Designing a minibinder against a YCII-related domain

The site on this YCII-related domain-containing protein poses a mixed chemical problem. It offers a β-strand whose backbone amides and carbonyls need hydrogen-bond partners, surrounded by both nonpolar and charged side chains, and a 64-residue minibinder has to accommodate them all at once. Every structure and outcome here comes from a predictive model, and nothing has been measured.

Target sequence: MNAMRIVQATADSEAGRMPSQQELSEMGAFNEQLVAAGIMLAGEGLHATQRGRRIHFGGTAPTVEAGPFGPASEQIAGCWLWDVRSLDEAVEWASRAPLR

Starting binder: SKTLALIADPIDANGERIIYAMEIEEDELEEAEDELDEMVEEGKISAKKVERIKALLRAFFANN

In silico complex, binder last:
């Protein structure tokens, strides 16, 4: 079944703060585990909206969107599509995701 | 009929991470959207974020 994981933006992410080297490494290791398990189908990890570009892989062709997109309370920091066996499996993987 | 596991990962007013998880069948989309609206009324998530989540859910079920 498909699982859609919606990651909420934080004040830090919308303030344009870069993740630390450790945070980047932890995020990368988690994503590698998802790919190795055959779970990762699609997704976009979003940078702070005011400085970034987003590439959208929906539909027939990628599109590029420029920021800013609004305050953090109104923003999604990421949208991921997974192939999982059940809701319980999706919850287990989501609970392992790096926080902050 | 198509089923989606929605994982919403908001942060509450105290800065705590909360994971909301629901399994949504294609014919239950309106009920799932109503539940998201209740979360807005409870202060668990912003109305603007819920508008974006609803758009993603509709796109998923429309595109298969």
């Amino acid at each position: 079944m498909n699982a859609m994981r919606i990651v909420q933006a934080t004040a830090d992410s919308e303030a344009g703060r870069m993740p630390s080297q450790q945070e980047l490494s932890e995020m990368g290791a988690f994503n590698e585990q998802l790919v190795a398990a055959g779970i990762m189908l699609a997704g976009e990890g979003l940078h702070a909206t005011q400085r970034g570009r987003r590439i959208h892989f929906g539909g027939t062709a990628p599109t590029v969107e420029a920021g800013p997109f609004g305050p953090a309370s109104e923003q999604i920091a990421g949208c991921w599509l997974w192939d999982v066996r059940s809701l319980d499996e999706a919850v287990e993987w989501a609970s392992r995701a790096p926080l902050r | 009929s198509k089923t989606l596991a929605l994982i919403a990962d908001p942060i509450d007013a105290n800065g705590e991470r909360i994971i909301y998880a629901m399994e949504i069948e294609e014919d239950e989309l309106e009920e799932a959207e109503d539940e998201l609206d209740e979360m807005v009324e409870e202060g668990k998530i912003s109305a603007k974020k819920v508008e974006r989540i609803k758009a993603l859910l509709r796109a998923f079920f429309a595109n298969n």

Initially, the binder's first strand pairs with target N2, M4 and I6. Its second strand lies against the target helix bearing L87 and A94, while its second helix covers target M4, I6 and the region around E74. Each design is made from, and compared with, the best one so far, which I call the parent sequence. Substitutions always refer to the binder.

The first design combines R17→T and A21→V in the second strand with K48→R and K49→R in the second helix, and it is predicted to bind worse. In the parent, R17 hydrogen-bonds to the backbone of target A94 and A97, A21 touches target L87, and the lysines meet target E74 and Q8. Threonine is probably too short to replace that arginine, but the variant has no reliable placement and no single cause can be identified.

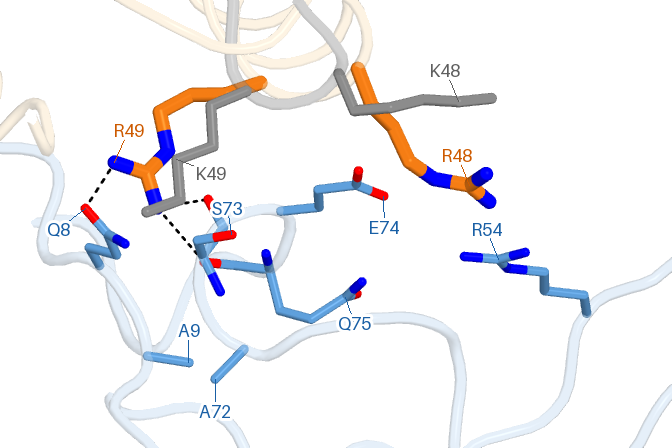
K49→R and K48→R near target Q8, R54, S73 and E74, with old side chains in gray, new ones in orange and target residues in blue. Each close-up shows one of several predicted models, with close polar atoms joined by dashes; the text follows the consensus of the predictions, so the two can differ.

With F60→Y in the second helix, the modelled interaction gets stronger. The phenylalanine lies against target N2, M4 and L81. Tyrosine keeps the M4 contact and adds a hydrogen bond to N2, so its hydroxyl seems to suit a spot where nonpolar surface meets an amide. Y60 is carried forward.

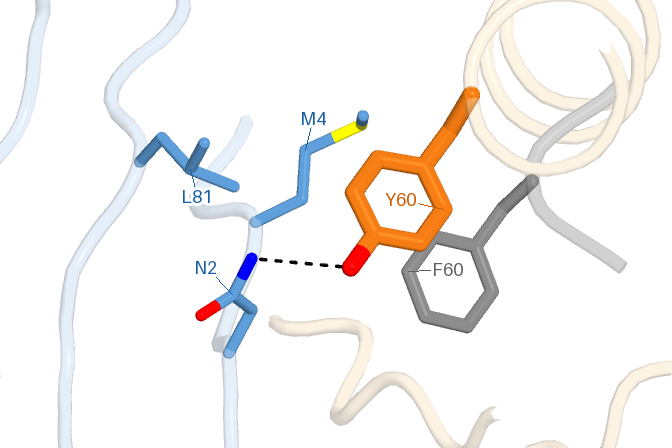
F60→Y with target N2, M4 and L81.

I53→K, in the same helix, makes predicted affinity decrease sharply. The isoleucine rests on target I6, whereas the lysine variant cannot be placed with confidence. Putting a charge against that hydrocarbon surface likely costs water contacts and offers nothing in return.

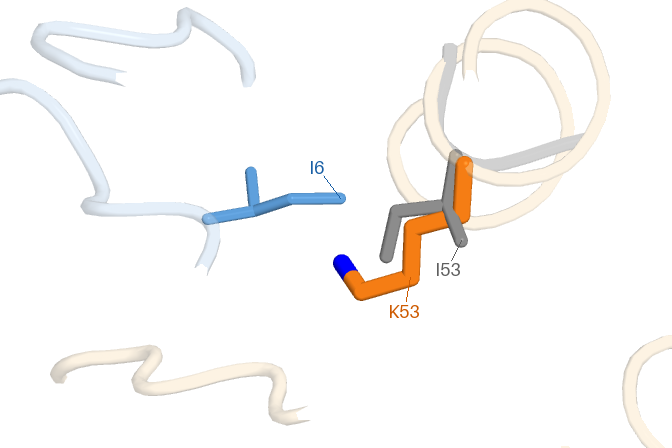
I53→K beside target I6.

Next is I11→H in the first strand, which is expected to be a much weaker binder. The parent's I11 hydrogen-bonds to target Q8 through its backbone, something histidine could also do. The variant has no dependable pose, and the contacts do not explain the loss.

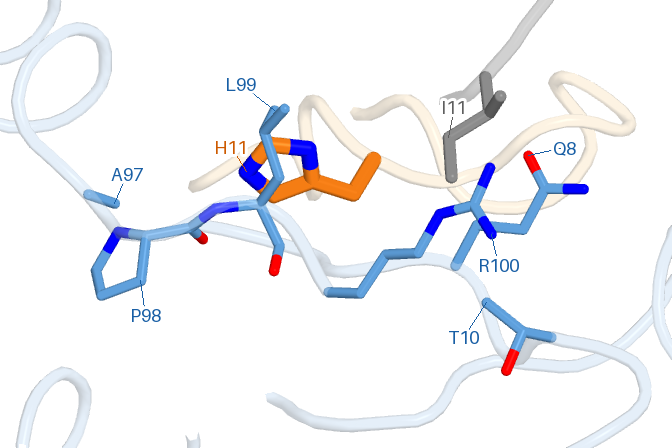
I11→H near target Q8, T10 and L99, with the variant laid onto the earlier design's pose.

Combining A5→V, L6→F, K48→S and Y60→F gives a design that is far inferior by the score, with no settled binding geometry. Binder A5 pairs with the backbone of target N2 and M4, L6 only grazes the target, and K48 forms a salt bridge with target E74. Reverting Y60 removes a helpful hydroxyl, and larger strand residues may crowd the fit, but these effects cannot be separated.

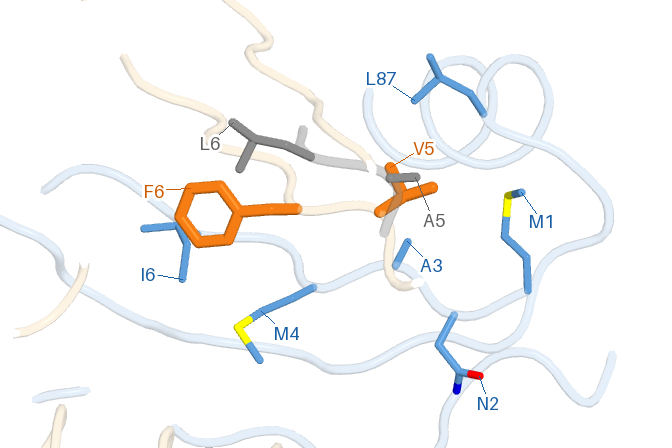
A5→V and L6→F near target N2, A3, M4, I6 and L87.

For I11→D, the modelled interaction gets much weaker, and the complex is again uncertain. Aspartate is a poor strand former and might disturb this residue's backbone hydrogen bond to target Q8, though that is only a guess.

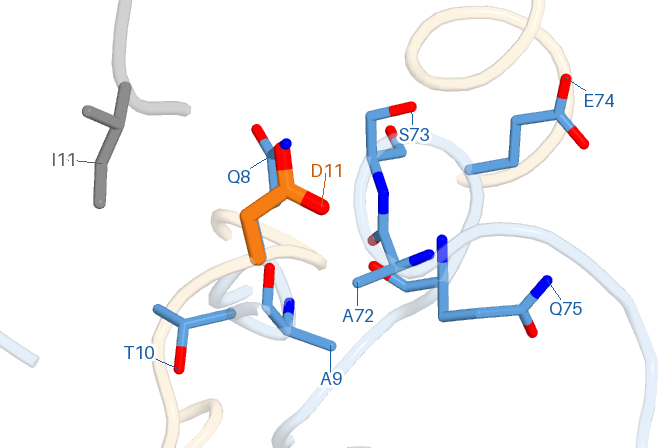
I11→D near target Q8, T10 and E74, with the variant laid onto the earlier design's pose.

I7→V in the first strand leaves predicted affinity about the same. Valine keeps the backbone hydrogen bonds to target M4 and I6 and the contact with A90, but no longer reaches target R5. A smaller β-branched residue appears adequate here, and the parent sequence keeps I7.

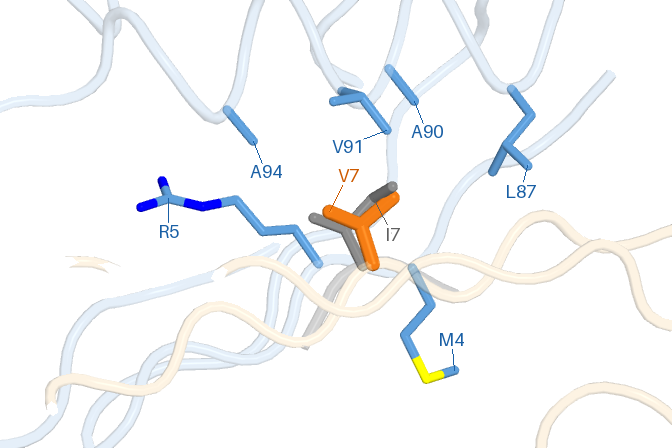
I7→V with target M4, R5, A90 and A94.

The design carrying L4→I, A8→Y, A21→T and K49→I is predicted to bind better. Binder I4 and T21 keep their predecessors' contacts, with target N2, A3 and M4 and with L87 respectively. Where A8 only brushed target I6, tyrosine covers I6 and Q8 and hydrogen-bonds to Q8. I49 gives up the lysine's hydrogen bonds to target Q8 and S73 but nestles against Q8, E74, Q75 and I76. The added coverage may outweigh the loss of backbone hydrogen bonds at binder D9 and I11, although credit belongs to the set. All four substitutions enter the parent sequence.

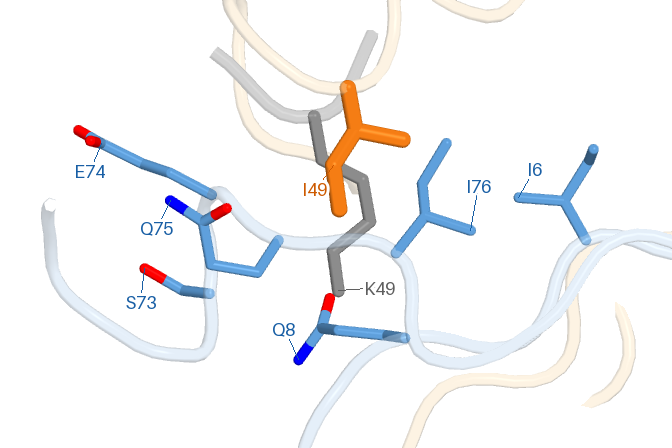
K49→I with target Q8, S73, E74, Q75 and I76.

Y8→F, I11→V and E23→G together are level with the parent by the score. Phenylalanine still covers target I6 and Q8 without the hydrogen bond, residue 11 makes only glancing contact before and after, and glycine loses the glutamate's contact with target M1. The ring at position 8 may matter more than its hydroxyl, though a regained backbone bond between binder D9 and target I6 could mask a cost. None of these is kept.

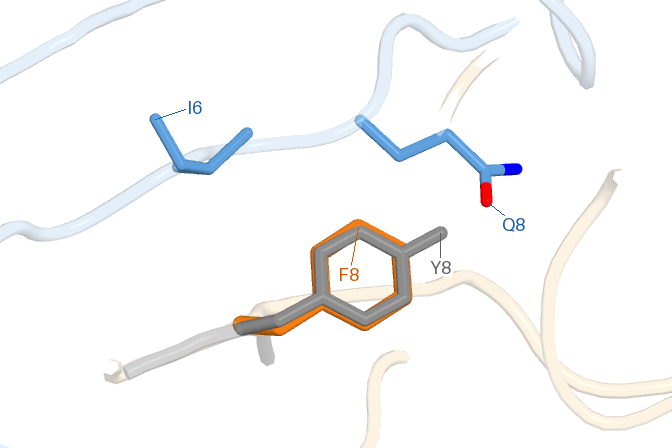
Y8→F with target I6 and Q8.

P10→A in the first strand makes predicted affinity increase greatly. Both side chains touch target Q8, so the telling change is next door: binder D9 gains backbone hydrogen bonds to target I6 and Q8, plus contact with target V7. Proline restricts its own backbone and that of the preceding residue, and removing it plausibly lets the strands pair further along. A10 joins the parent sequence.

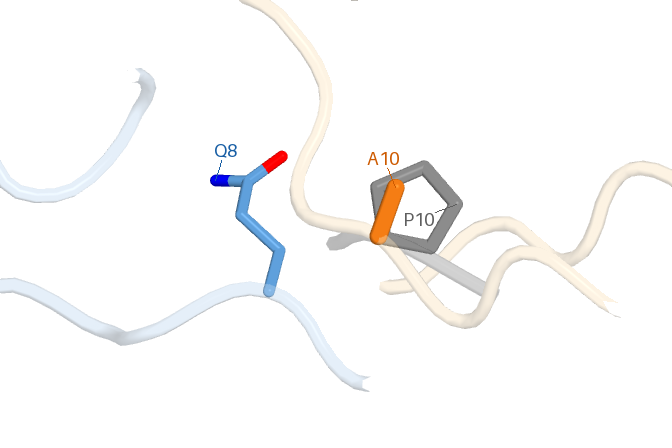
P10→A beside target Q8.

With L56→Y in the second helix, the design is expected to be a weaker binder. Leucine touches target M4, and tyrosine extends to I6 and C79 as well. Meanwhile, binder I7 and T21 lose contact with target A94 and V91. The larger ring may shift the binder, buying local contact at the expense of the fit elsewhere.

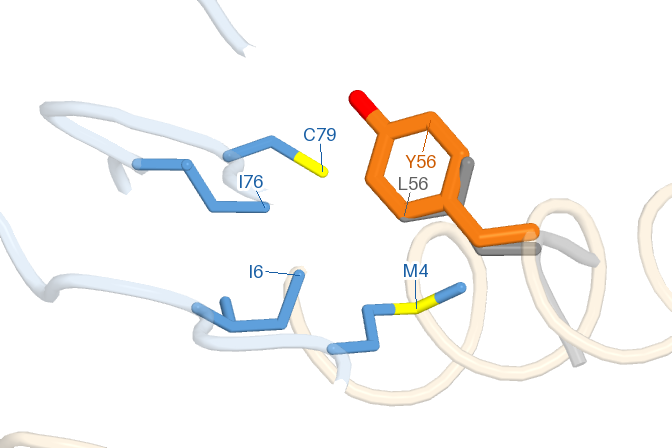
L56→Y with target M4, I6, I76 and C79.

A5→H, I11→W, R17→I and S46→M together are predicted to bind far worse. Binder H5 keeps the strand pairing and reaches target M1 and L87, while W11 adds contact with target Q8. However, I17 touches target L99 without the arginine's hydrogen bond to the A97 backbone, and M46, in a loop, loses the serine's bond to the target S73 backbone. Added bulk seems a poor trade for those bonds, though any of the four could be responsible.

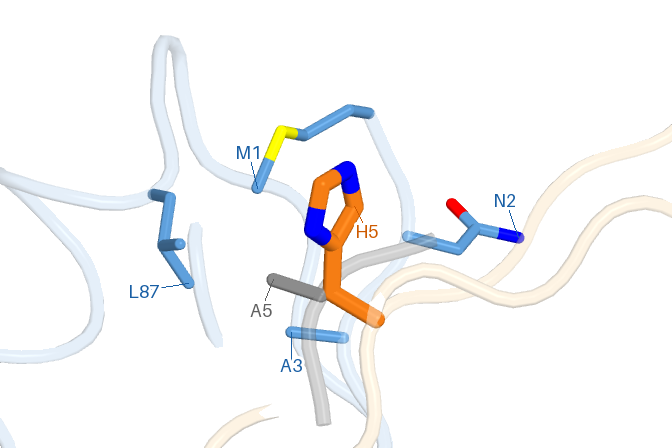
A5→H with target M1, N2, A3 and L87.

The modelled interaction gets much weaker with L4's replacement changed again, I4→H, alongside I7→R, I49→P and Y60→W, and no trustworthy pose emerges. In the parent, I4 lies along target N2 to M4, I7 sits among target R5, W82, A90 and A94, I49 meets target E74 to I76, and Y60 bonds to target N2. Arginine would bring charge into a largely nonpolar patch beside another arginine, and proline could distort the helix. Both are plausible causes, but neither is isolated.

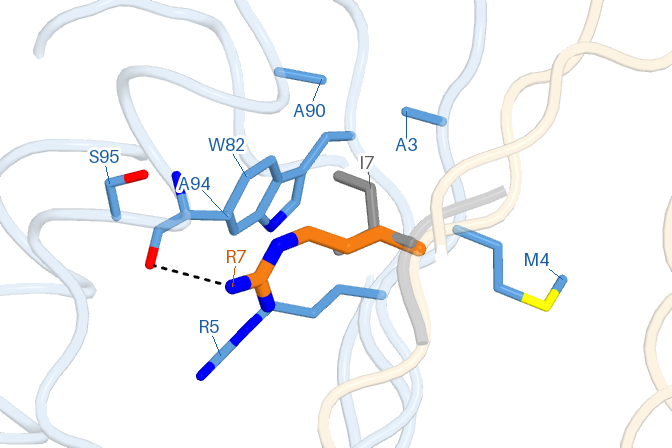
I7→R among target R5, W82, A90 and A94.

Predicted affinity decreases for L6→A, I7→V, K48→R and I49→S. Binder position 6 has little target contact either way. Valine keeps the backbone pairing but loses contact with target R5, W82, A90 and A94, serine only skims the target surface that I49 covered, and R48 sits near the like charge of target R54. Since I7→V alone was neutral in an earlier parent, the loss may come from the other substitutions or from several shrinking together.

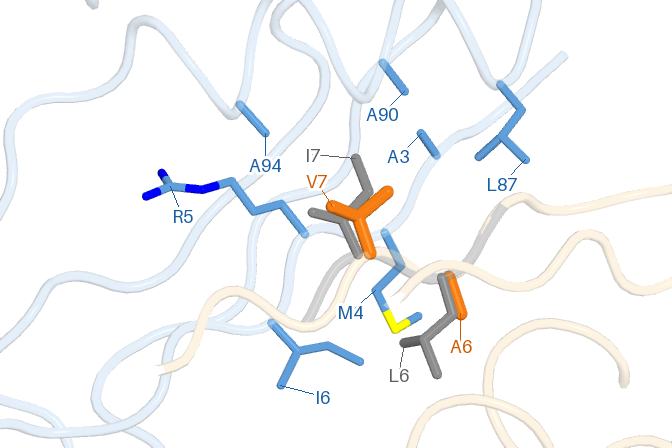
I7→V and L6→A near target M4, R5, I6, A90 and A94.

I19→L in the second strand is inferior by the score. Both isomers touch target A94, so the contacts offer no explanation. Isoleucine's greater preference for β-strands is one possibility.

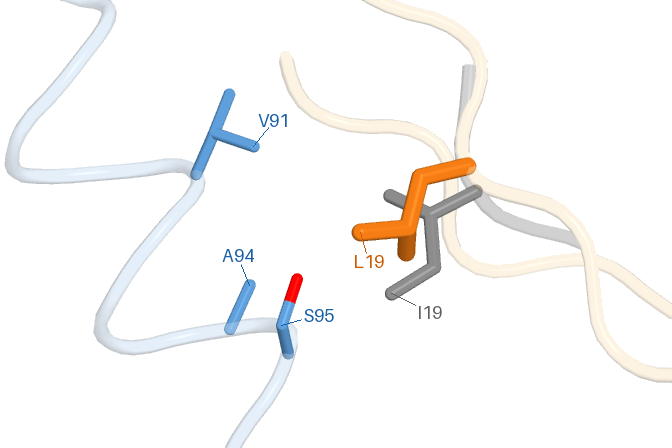
I19→L with target V91, A94 and S95.

With I11→H, K48→S and R52→Q, the design is expected to be a stronger binder. H11 retains the backbone hydrogen bond to target Q8, and S48 largely withdraws from target E74. Q52 keeps the contact with target I76 while removing a positive charge near target R54, so reduced repulsion is a reasonable, though unisolated, explanation. I11→H alone fared very badly before, which suggests that its effect depends on the surrounding sequence. All three are carried forward.

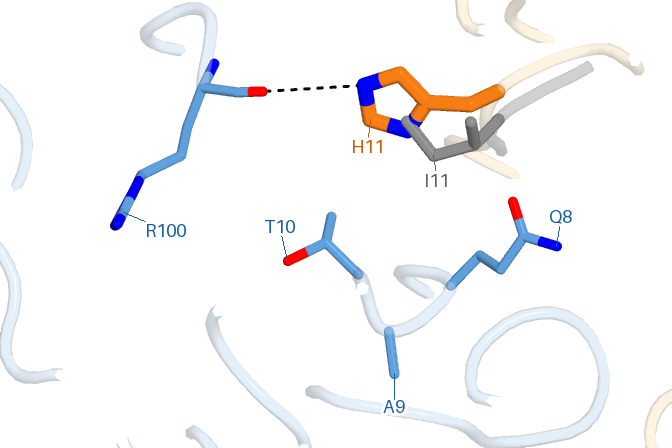
I11→H with target Q8, A9, T10 and R100.

A5→N, L6→V, E23→Q and Q52→R make predicted affinity decrease steeply. Binder N5 keeps the strand pairing and adds a hydrogen bond to the target N2 backbone, and position 6 remains marginal. Q23 loses most of the glutamate's contact with target M1 and L87, while R52 touches target I76 as glutamine did. Binder I7 also loses target W82 and A94, hinting at a shifted fit that cannot be pinned on one substitution.

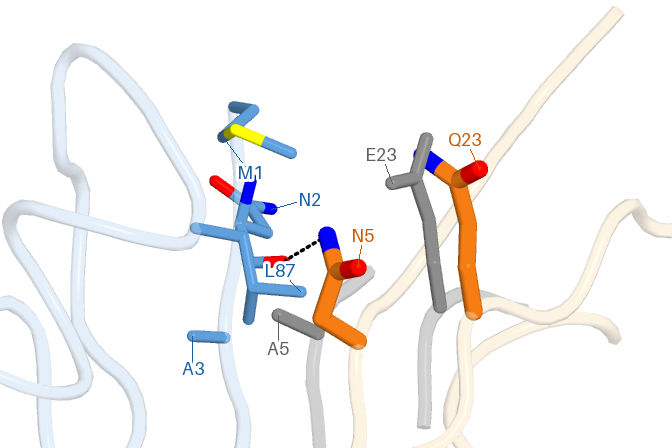
A5→N and E23→Q with target M1, N2, A3 and L87.

The best design overall is therefore the one that introduced H11, S48 and Q52, on top of I4, Y8, A10, T21, I49 and Y60. It is predicted to bind far better than the starting binder, with a confidently modelled interface.

Final binder: SKTIALIYDAHDANGERIIYTMEIEEDELEEAEDELDEMVEEGKISASIVEQIKALLRAYFANN

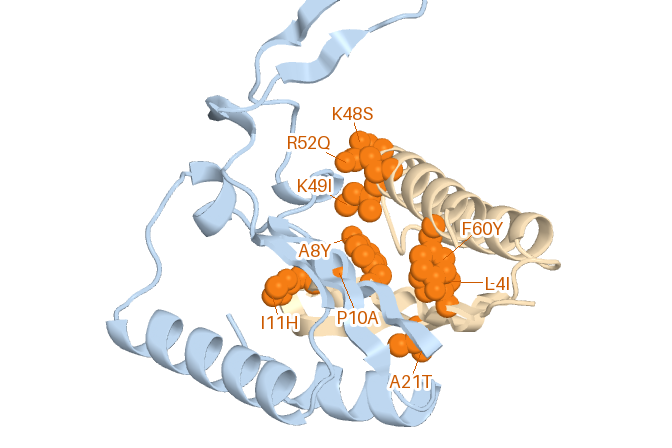
The whole final complex, with the target in pale blue, the binder in pale orange and side chains that differ from the start as orange spheres.

Above all, the predictions favor continuous strand pairing, from binder positions 5, 7 and 9 to target N2, M4, I6 and Q8, with alanine rather than proline at binder position 10. Binder D9 also supplies a salt bridge to target R5. Around this backbone contact, they favor aliphatic binder side chains: isoleucine or possibly valine at 7 toward target A90, isoleucine at 19 against A94, isoleucine at 53 against I6 and leucine at 56 against M4. Tyrosine at 60 suits target N2. With support only from combined substitutions, they also favor an aromatic ring at 8 over target I6 and Q8, isoleucine at 49 against I76, and neutral residues at 48 and 52 near R54.

The things to avoid, by the same predictions, are lysine at binder position 53, a bulky ring at 56 and leucine at 19. Enlarging A5, replacing R17 and putting charge at 7 appear only in poorer combinations, so they are suspect. Position 11 seems to depend on context and deserves rechecking whenever the rest of the binder changes.